Editing a nanobody against Pseudomonas valyl-tRNA synthetase

The target was valyl-tRNA synthetase from Pseudomonas, possibly a single domain of it: MRNIRIALISFGVAGLAMSAQARELMPNDRYMCSWGAGTAARAQELKLAGVSLYAARQKIHSYKFSKSWMRMMAMGITEQTYDSPTRFKPEAVRQSFYNDCVKYKLARK

The starting binder was this nanobody, numbered sequentially rather than by an antibody scheme: QVQLVESGGGLVQAEGSLRLSCLVSGDNLDFYNMGWYRQAPGKQREFVARIGLFDITNYADSVRGRFTISKDNSKKTLYLQMGSLQPEDTAVYYCRLSFGEDYWGQGTQVTVSS

Here is the predicted structure of the unmutated complex.
């Protein structure tokens, strides 16, 4: 089956070399932050390419996510990305999202 | 489908404060991109504040430092704490939720007298 699209968004353990605080993050939270960061970069790519928010929403509606939280996060991330006036490169958005995600998860302890 | 109910508007003197509330009939507010917009008579609706994932907030320059957006997921409520109010803050304030489509509340009137 064609599940490659989901795998291309997920980046697994990309953050292991970042900081001591990143190493304290639980594996499940690290995965979610990495997956979310990839999703944010993709949303920024669409935005910079001139894809309308309506079209981006439709892509999320039609996509076959393996978990319900992935669809919820993808929608929330895409809405947030399109509301931002910034035009940073997608990789800058990826890193910023990852850092915000890690900070948020660690602060909730 | 999501329903939004605003409350907390009213008449207040300049330099006064108000807190607006928006009750949300949703599941988990942490995934929603939520915010406040306002519309004064004869003007276009304008952005005031938003809160998204990880409680990341943004404000219009005209309200930055005076208004604070927040949420309480246990009460399913979005708040706007408005301080140092000025006559130019007079408007109908709308709660907005963006998640797959746009949802809007009915609006609540805020009037700031000098």
């Amino acid at each position: 089956m064609r599940n490659i699209r989901i795998a291309l968004i997920s980046f697994g353990v990309a953050g292991l070399a970042m900081s001591a605080q990143a190493r304290e993050l639980m594996p499940n939270d690290r995965y979610m932050c990495s997956w979310g960061a990839g999703t944010a970069a993709r949303a920024q790519e669409l935005k910079l390419a001139g894809v309308s928010l309506y079209a981006a929403r439709q892509k999320i509606h039609s996509y076959k996510f393996s978990k319900s939280w992935m669809r919820m996060m993808a929608m929330g991330i895409t809405e947030q990305t399109y509301d931002s006036p910034t035009r940073f490169k997608p990789e800058a958005v990826r890193q910023s999202f990852y850092n915000d995600c890690v900070k948020y998860k660690l602060a909730r302890k | 489908q999501v329903q939004l109910v605003e409350s907390g508007g009213g008449l207040v003197q300049a330099e006064g404060s108000l807190r607006l509330s928006c009750l949300v009939s949703g599941d988990n507010l942490d995934f929603y991109n939520m915010g406040w917009y306002r519309q004064a008579p004869g003007k276009q609706r304008e952005f005031v504040a938003r809160i998204g994932l990880f409680d990341i907030t943004n404000y219009a320059d005209s309200v930055r430092g005076r208004f604070t957006i927040s949420k309480d997921n246990s009460k399913k409520t979005l708040y706007l704490q408005m301080g140092s109010l000025q006559p130019e803050d007079t408007a109908v304030y709308y709660c907005r939720l963006s998640f797959g489509e746009d949802y809007w509340g009915q609006g609540t009137q805020v009037t700031v007298s000098s």

All structures and effects on binding described here were computed, not measured.

The first mutant carried S98Y in the binder's CDR3 loop, where Ser98 hydrogen-bonded to the target's Arg57 and Glu79. The resulting complex was predicted to be far looser than with the starting design, which remained the template, the best design so far and the basis for the next edit. Tyr98 kept the bond to Arg57 but only packed against Glu79, and the binder's Asn33 lost its hydrogen bond to the target's Asp83. The bulky ring probably disturbed this polar network.

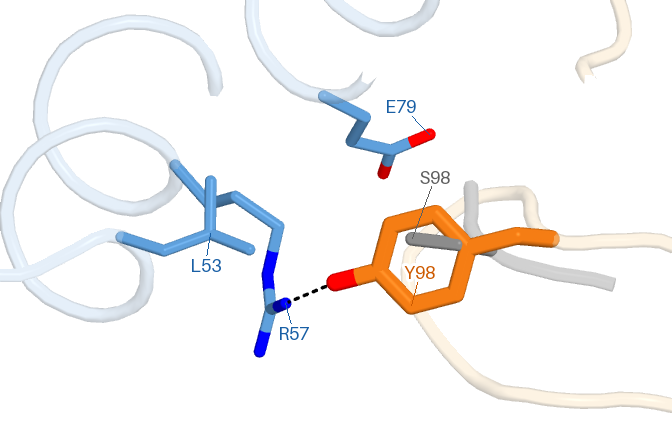
The S98Y edit, with the old side chain in gray, the new one in orange and the target's Leu53, Arg57 and Glu79 in blue. Here and below, any dashes link polar atoms that lie close in one sampled model; the description keeps to bonds found in a majority of the models.

D30N changed a CDR1 aspartate that just grazed the target's Tyr104. This binder was a weaker predicted hit than the template. Asn30 made no lasting contact with the target. The lost negative charge may have mattered at a distance, but the contacts offered little explanation.

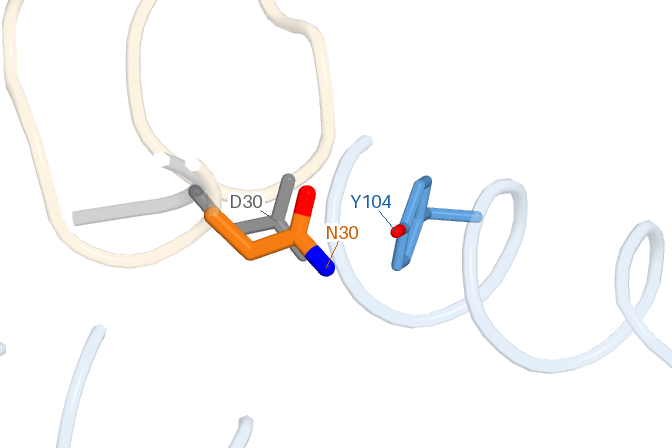
The D30N edit beside the target's Tyr104.

D55M/S98Y paired the tyrosine edit with a change in CDR2, where Asp55 lightly touched the target's Tyr104. Benchmarked against the template, the mutant ranked far lower for predicted binding. Met55 packed against Tyr104, but position 98 again gave up its hydrogen bond to the target's Glu79. The binder's Asn33 traded the target's Asp83 for other partners, and its Asp102 lost a salt bridge to the target's Arg57. The new contacts apparently could not offset these polar losses.

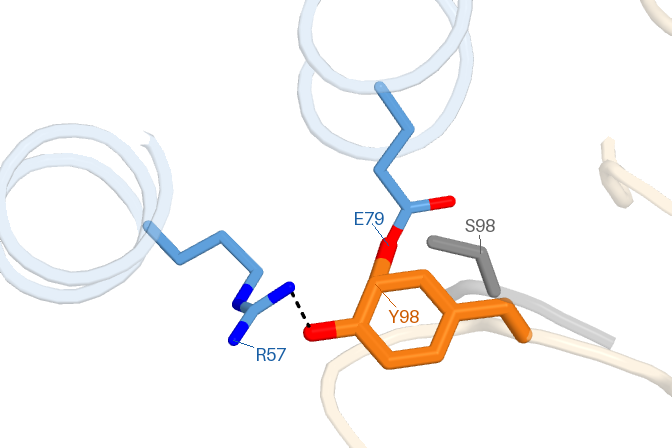
The S98Y edit of this pair, with the target's Arg57 and Glu79.

Next came L53K/E101N. The binder's Leu53, in CDR2, lay against the target's Gly76 and Ile77 and bonded through its backbone to Gln80, while Glu101 in CDR3 brushed the target's Arg57 and Glu79. The pair seemed to leave computed affinity much lower. The binder shifted, with Lys53 lying across the target's Met73, Gly76 and Ile77, Asn101 finding no steady partner, and Asn33 losing its bond to the target's Asp83. A charge probably suited that nonpolar patch poorly, although neither edit was tested alone.

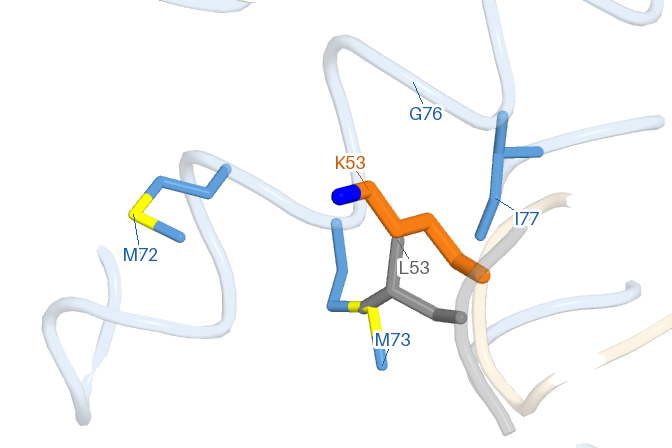
The L53K edit near the target's Met72, Met73, Gly76 and Ile77, with the old binder laid onto the new pose.

L53Q replaced the same leucine with a neutral, polar side chain. Against the target, this made for a worse binder in the prediction. Gln53 hydrogen-bonded to the backbone of the target's Ile77, but the pose moved again, and the binder's Asn33 and Arg50 both lost contacts with the target's Asp83. Leucine seemed to seat the loop better than either longer, polar replacement.

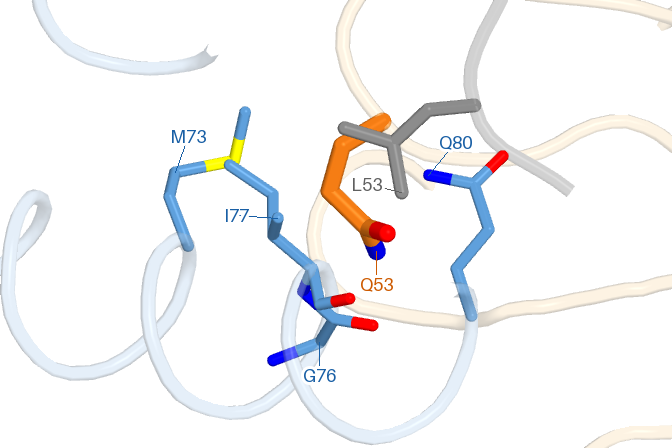
The L53Q edit with the target's Met73, Gly76, Ile77 and Gln80.

F99S removed a CDR3 ring that rested on the target's Met72, Met75 and Gly76. The modelled complex was looser than with the template. Ser99 kept only a glancing contact with Met72. A glycine in a helix leaves a shallow hollow among its larger neighbors, and serine was probably too small to cover it.

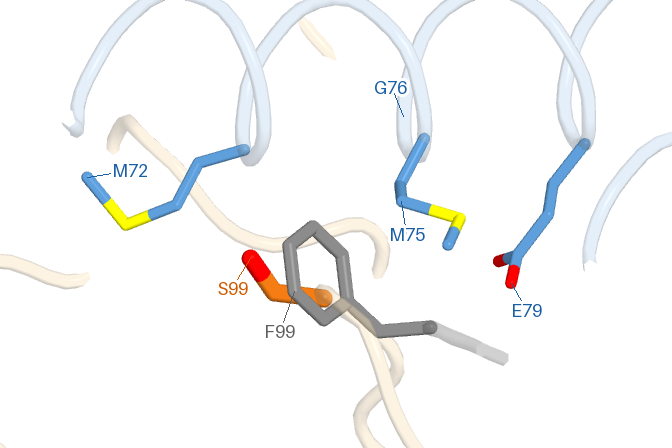
The F99S edit with the target's Met72, Met75, Gly76 and Glu79.

E101R reversed the charge of the binder's Glu101, at the fringe of the target's Arg57 and Glu79. The mutant was a stronger predicted hit and became the template. Arg101 touched those residues just as lightly, while the binder's Phe54 gained packing against the target's Met73. A positive charge may have suited the nearby acidic residues, but no new salt bridge appeared to confirm this.

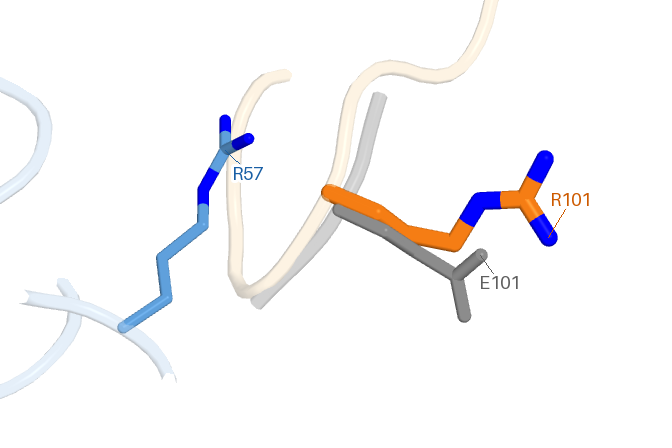
The E101R edit beside the target's Arg57.

D102Y replaced the CDR3 aspartate that formed a salt bridge with the target's Arg57. Compared with the new template, it ranked far lower for computed binding. Tyr102 only skimmed the target's Leu53, Arg57 and Asp83, and the binder's Asn33 lost its contacts with the target's Glu79 and Asp83. Giving up a charge pair for a ring with little to rest on was the likely cost.

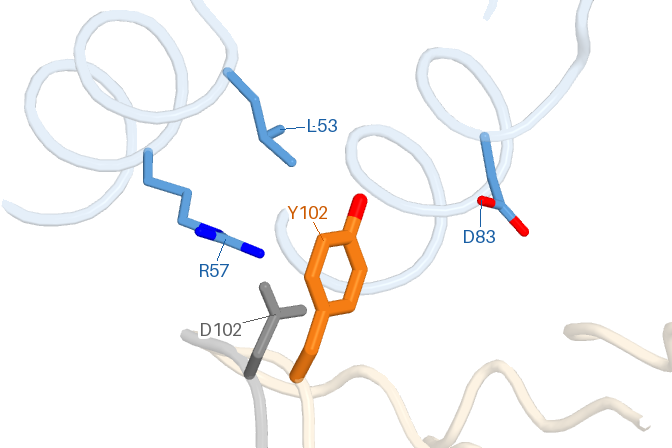
The D102Y edit with the target's Leu53, Arg57 and Asp83.

N33K changed the CDR1 asparagine that packed against the target's Glu79 and hydrogen-bonded to Asp83. It appeared to leave predicted affinity far lower. The binder could not be placed reliably on the target, so no new contacts could be assigned. Despite the acidic neighbors, lysine may simply have been too long for this site.

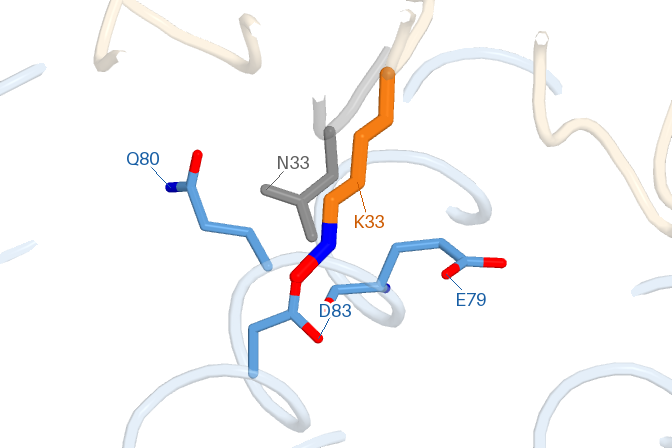
The N33K edit with the target's Glu79, Gln80 and Asp83.

S98Y was then made on the template carrying Arg101, where Ser98 still bonded to the target's Arg57 and Glu79. It made for a much worse predicted binder. Tyr98 packed against both residues but hydrogen-bonded to neither, and the binder's Asn33 again lost the target's Asp83. New bonds from the binder's Asp30 to the target's Tyr104 and Arg108 evidently did not compensate.

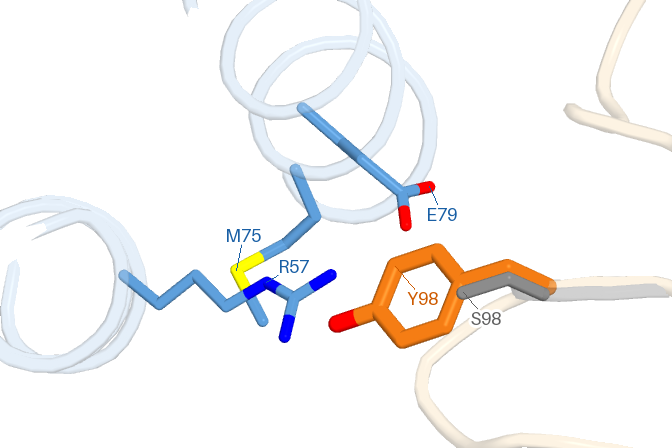
The S98Y edit near the target's Arg57, Met75 and Glu79, with the old binder laid onto the new pose.

F99Y/G100Y altered the binder's Phe99, on the target's methionine patch, and Gly100, whose backbone bonded to the target's Glu79. The complex was expected to be looser than with the template. Tyr100 kept that bond and reached the target's Arg57, Gln58, His61 and Met75, while Tyr99 no longer covered the target's Gly76. Poorer seating of that ring or the loss of glycine's flexibility may have outweighed the added contacts.

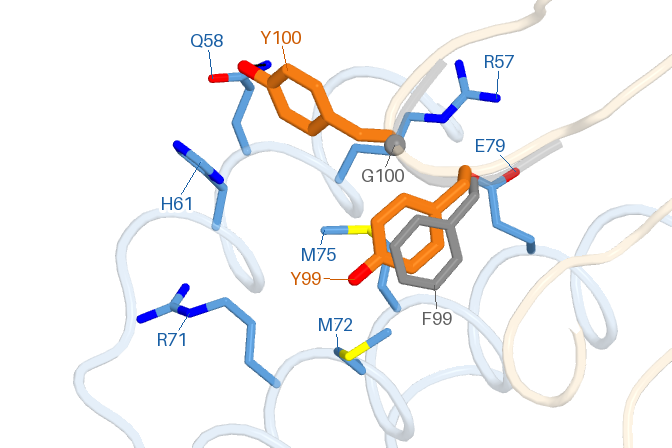
The F99Y/G100Y edits with the target's Arg57, Gln58, His61, Met72, Met75 and Glu79.

R50N shortened a CDR2 arginine that packed against the target's Asp83 and formed a salt bridge with it. This binder was a stronger hit in the prediction, and the edit joined E101R in the template. Asn50 packed against and hydrogen-bonded to the target's Gln80. The binder's Asn33, Phe47 and Phe54 gained contacts with the target's Gln80, Pro85 and Lys105, respectively, although its Leu53 let go of Gly76 and Gln80. The shorter side chain probably let this face of the nanobody settle closer, which can be worth more than a salt bridge.

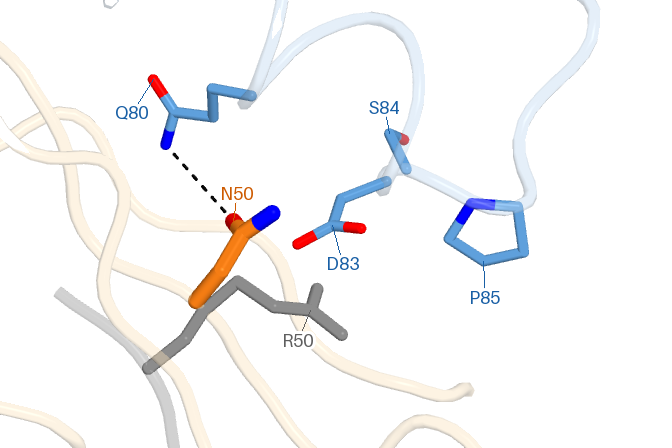
The R50N edit with the target's Gln80, Asp83, Ser84 and Pro85.

N33L/F99L put leucines in place of Asn33, which now touched the target's Glu79, Gln80 and Asp83, and Phe99, which covered Met72, Met75 and Gly76. Set against the template, the mutant ranked far lower for modelled binding. Leu33 kept the same neighbors but could not hydrogen-bond to Asp83, and Leu99 reached only Met75. Either loss could have contributed.

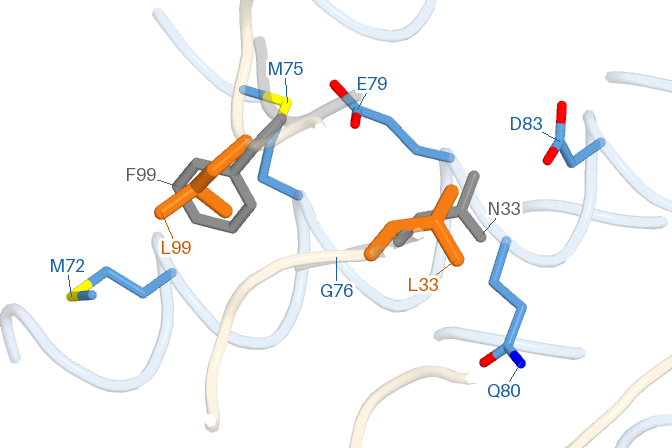
The N33L/F99L edits with the target's Met72, Met75, Gly76, Glu79, Gln80 and Asp83.

R101G removed the binder side chain that hovered by the target's Arg57 and Glu79. It seemed to leave predicted affinity about where it was, and the template kept arginine. Gly101 made the same faint contacts. The earlier gain from E101R may therefore have come more from removing glutamate than from adding a positive charge.

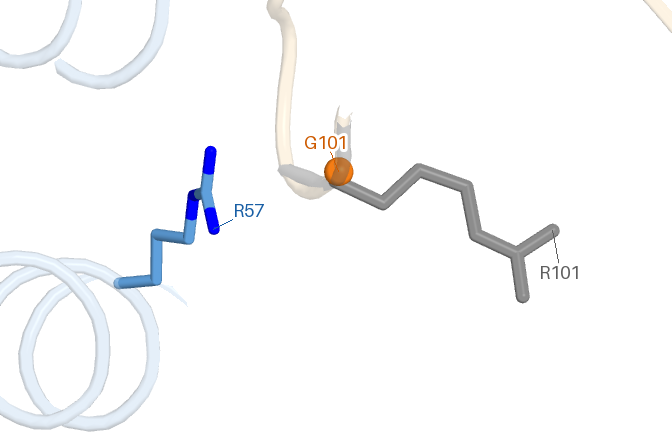
The R101G edit beside the target's Arg57.

R101W put a large aromatic ring at the same lightly engaged position. This made for a worse binder, as computed. Trp101 gained no firm contact, and the binder's Phe99 slipped off the target's Gly76 while gaining a backbone bond to Glu79. The bulk may have nudged the loop out of its preferred seat.

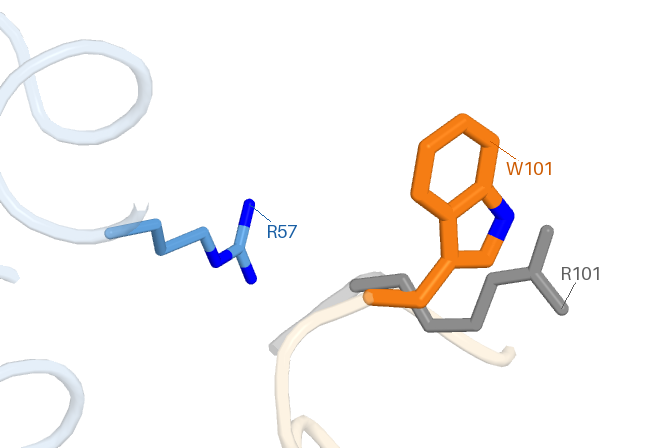
The R101W edit beside the target's Arg57.

D55M/S98Y was made on the template carrying R50N/E101R. Here Asp55 packed against the target's Tyr104, and Ser98 bonded to the target's Glu79 but no longer to Arg57. The complex was predicted to be tighter, and both edits entered the template. Met55 lay against Tyr104, while Tyr98 packed against the target's Glu79 and Asp83 and hydrogen-bonded to the latter. The binder's framework residues Tyr37 and Phe47 also closed on Asp83, Asn33 switched from it to the backbone of the target's Gly76, and the binder's Arg96 no longer sat close to the like-charged target Arg57.

This pair had fared badly on the starting design, as had S98Y alone with or without E101R. A plausible reading is that removing the binder's Arg50 opened room around Asp83 for the tyrosine, though the separate shares of Met55 and Tyr98 remained unknown.

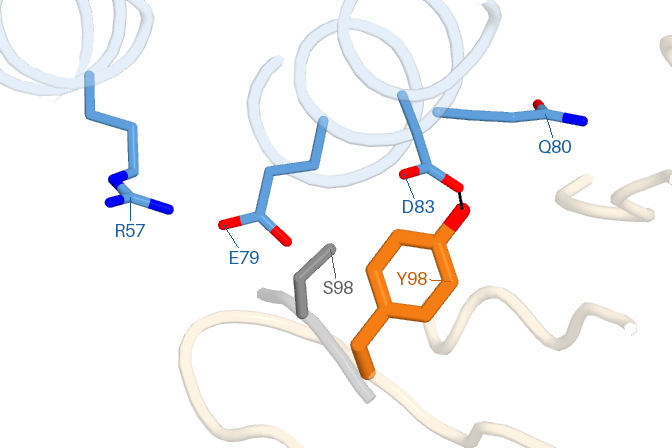
The S98Y edit of this pair, with the target's Arg57, Glu79, Gln80 and Asp83.

I56P changed a CDR2 isoleucine that packed against the target's Phe97, Asp100 and Cys101 and bonded through its backbone to Gln80. The mutant was a far weaker predicted hit than the template. Pro56 retained the backbone bond but packed only against Phe97, and the binder's Phe54 lost the target's Tyr104 and Lys105. Proline's short, rigid ring probably both reduced packing and reshaped the loop.

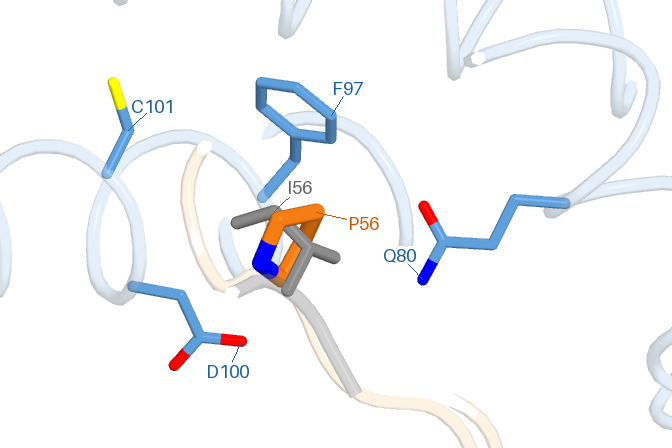
The I56P edit with the target's Gln80, Phe97, Asp100 and Cys101.

F99S was repeated on the current template, where Phe99 still covered the target's Met72, Met75 and Gly76. Benchmarked against that template, it ranked far lower for predicted binding. Ser99 had no stable contact, and the binder's Tyr37 and Tyr98 lost their packing against the target's Asp83, with Tyr98 losing its hydrogen bond too. The phenylalanine seemed to brace its neighbor as well as fill its own site.

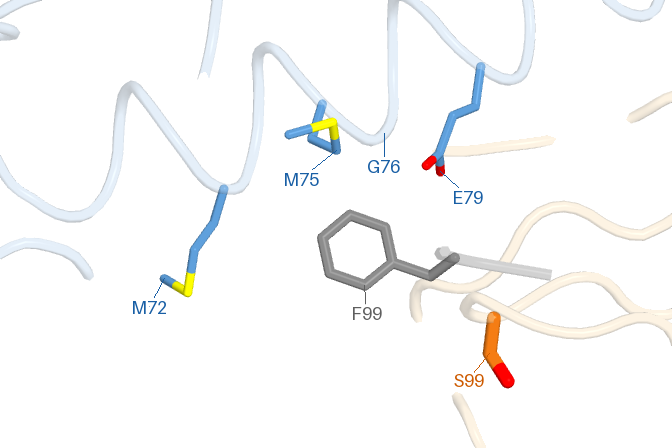
The F99S edit with the target's Met72, Met75, Gly76 and Glu79.

The best design overall carried R50N/D55M/S98Y/E101R, had a confidently modelled interface and was predicted to bind far better than the start: QVQLVESGGGLVQAEGSLRLSCLVSGDNLDFYNMGWYRQAPGKQREFVANIGLFMITNYADSVRGRFTISKDNSKKTLYLQMGSLQPEDTAVYYCRLYFGRDYWGQGTQVTVSS

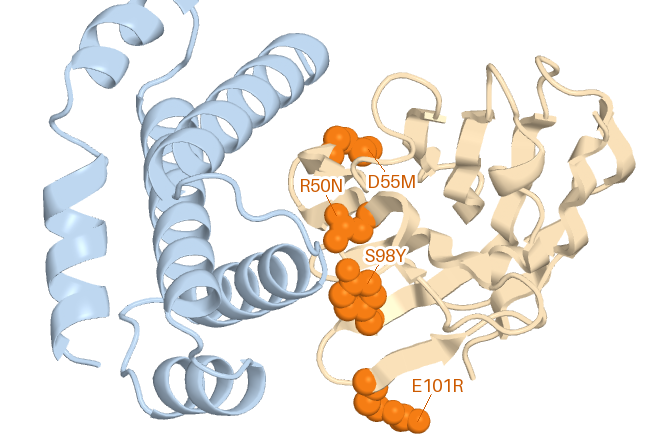
The whole final complex, with the target in pale blue, the binder in pale orange and the side chains that differ from the start as orange spheres.

The predictions favored hydrophobic side chains over two helical patches of this target. The binder's Phe31, Leu53 and Phe99 covered the stretch from the target's Met72 to Ile77, while its Phe54, Met55 and Ile56 covered the face bearing the target's Phe97, Cys101 and Tyr104. Serine at binder position 99, polar residues at 53 and proline at 56 were all disfavored.

Around the target's Glu79, Gln80 and Asp83, the predictions favored well-fitted hydrogen bonds, with short asparagines at binder positions 33 and 50, a backbone bond from Gly100 and a salt bridge from Arg96. Tyrosine at 98 was favored only alongside Asn50 and Met55, where it joined the binder's Tyr37 and Phe47 around Asp83. At the binder's edge, they favored keeping Asp30 and Asp102, with arginine or glycine at 101 rather than glutamate or tryptophan. They argued against lysine at 33, and against adding bulk that unseated a neighboring contact without a well-fitted replacement.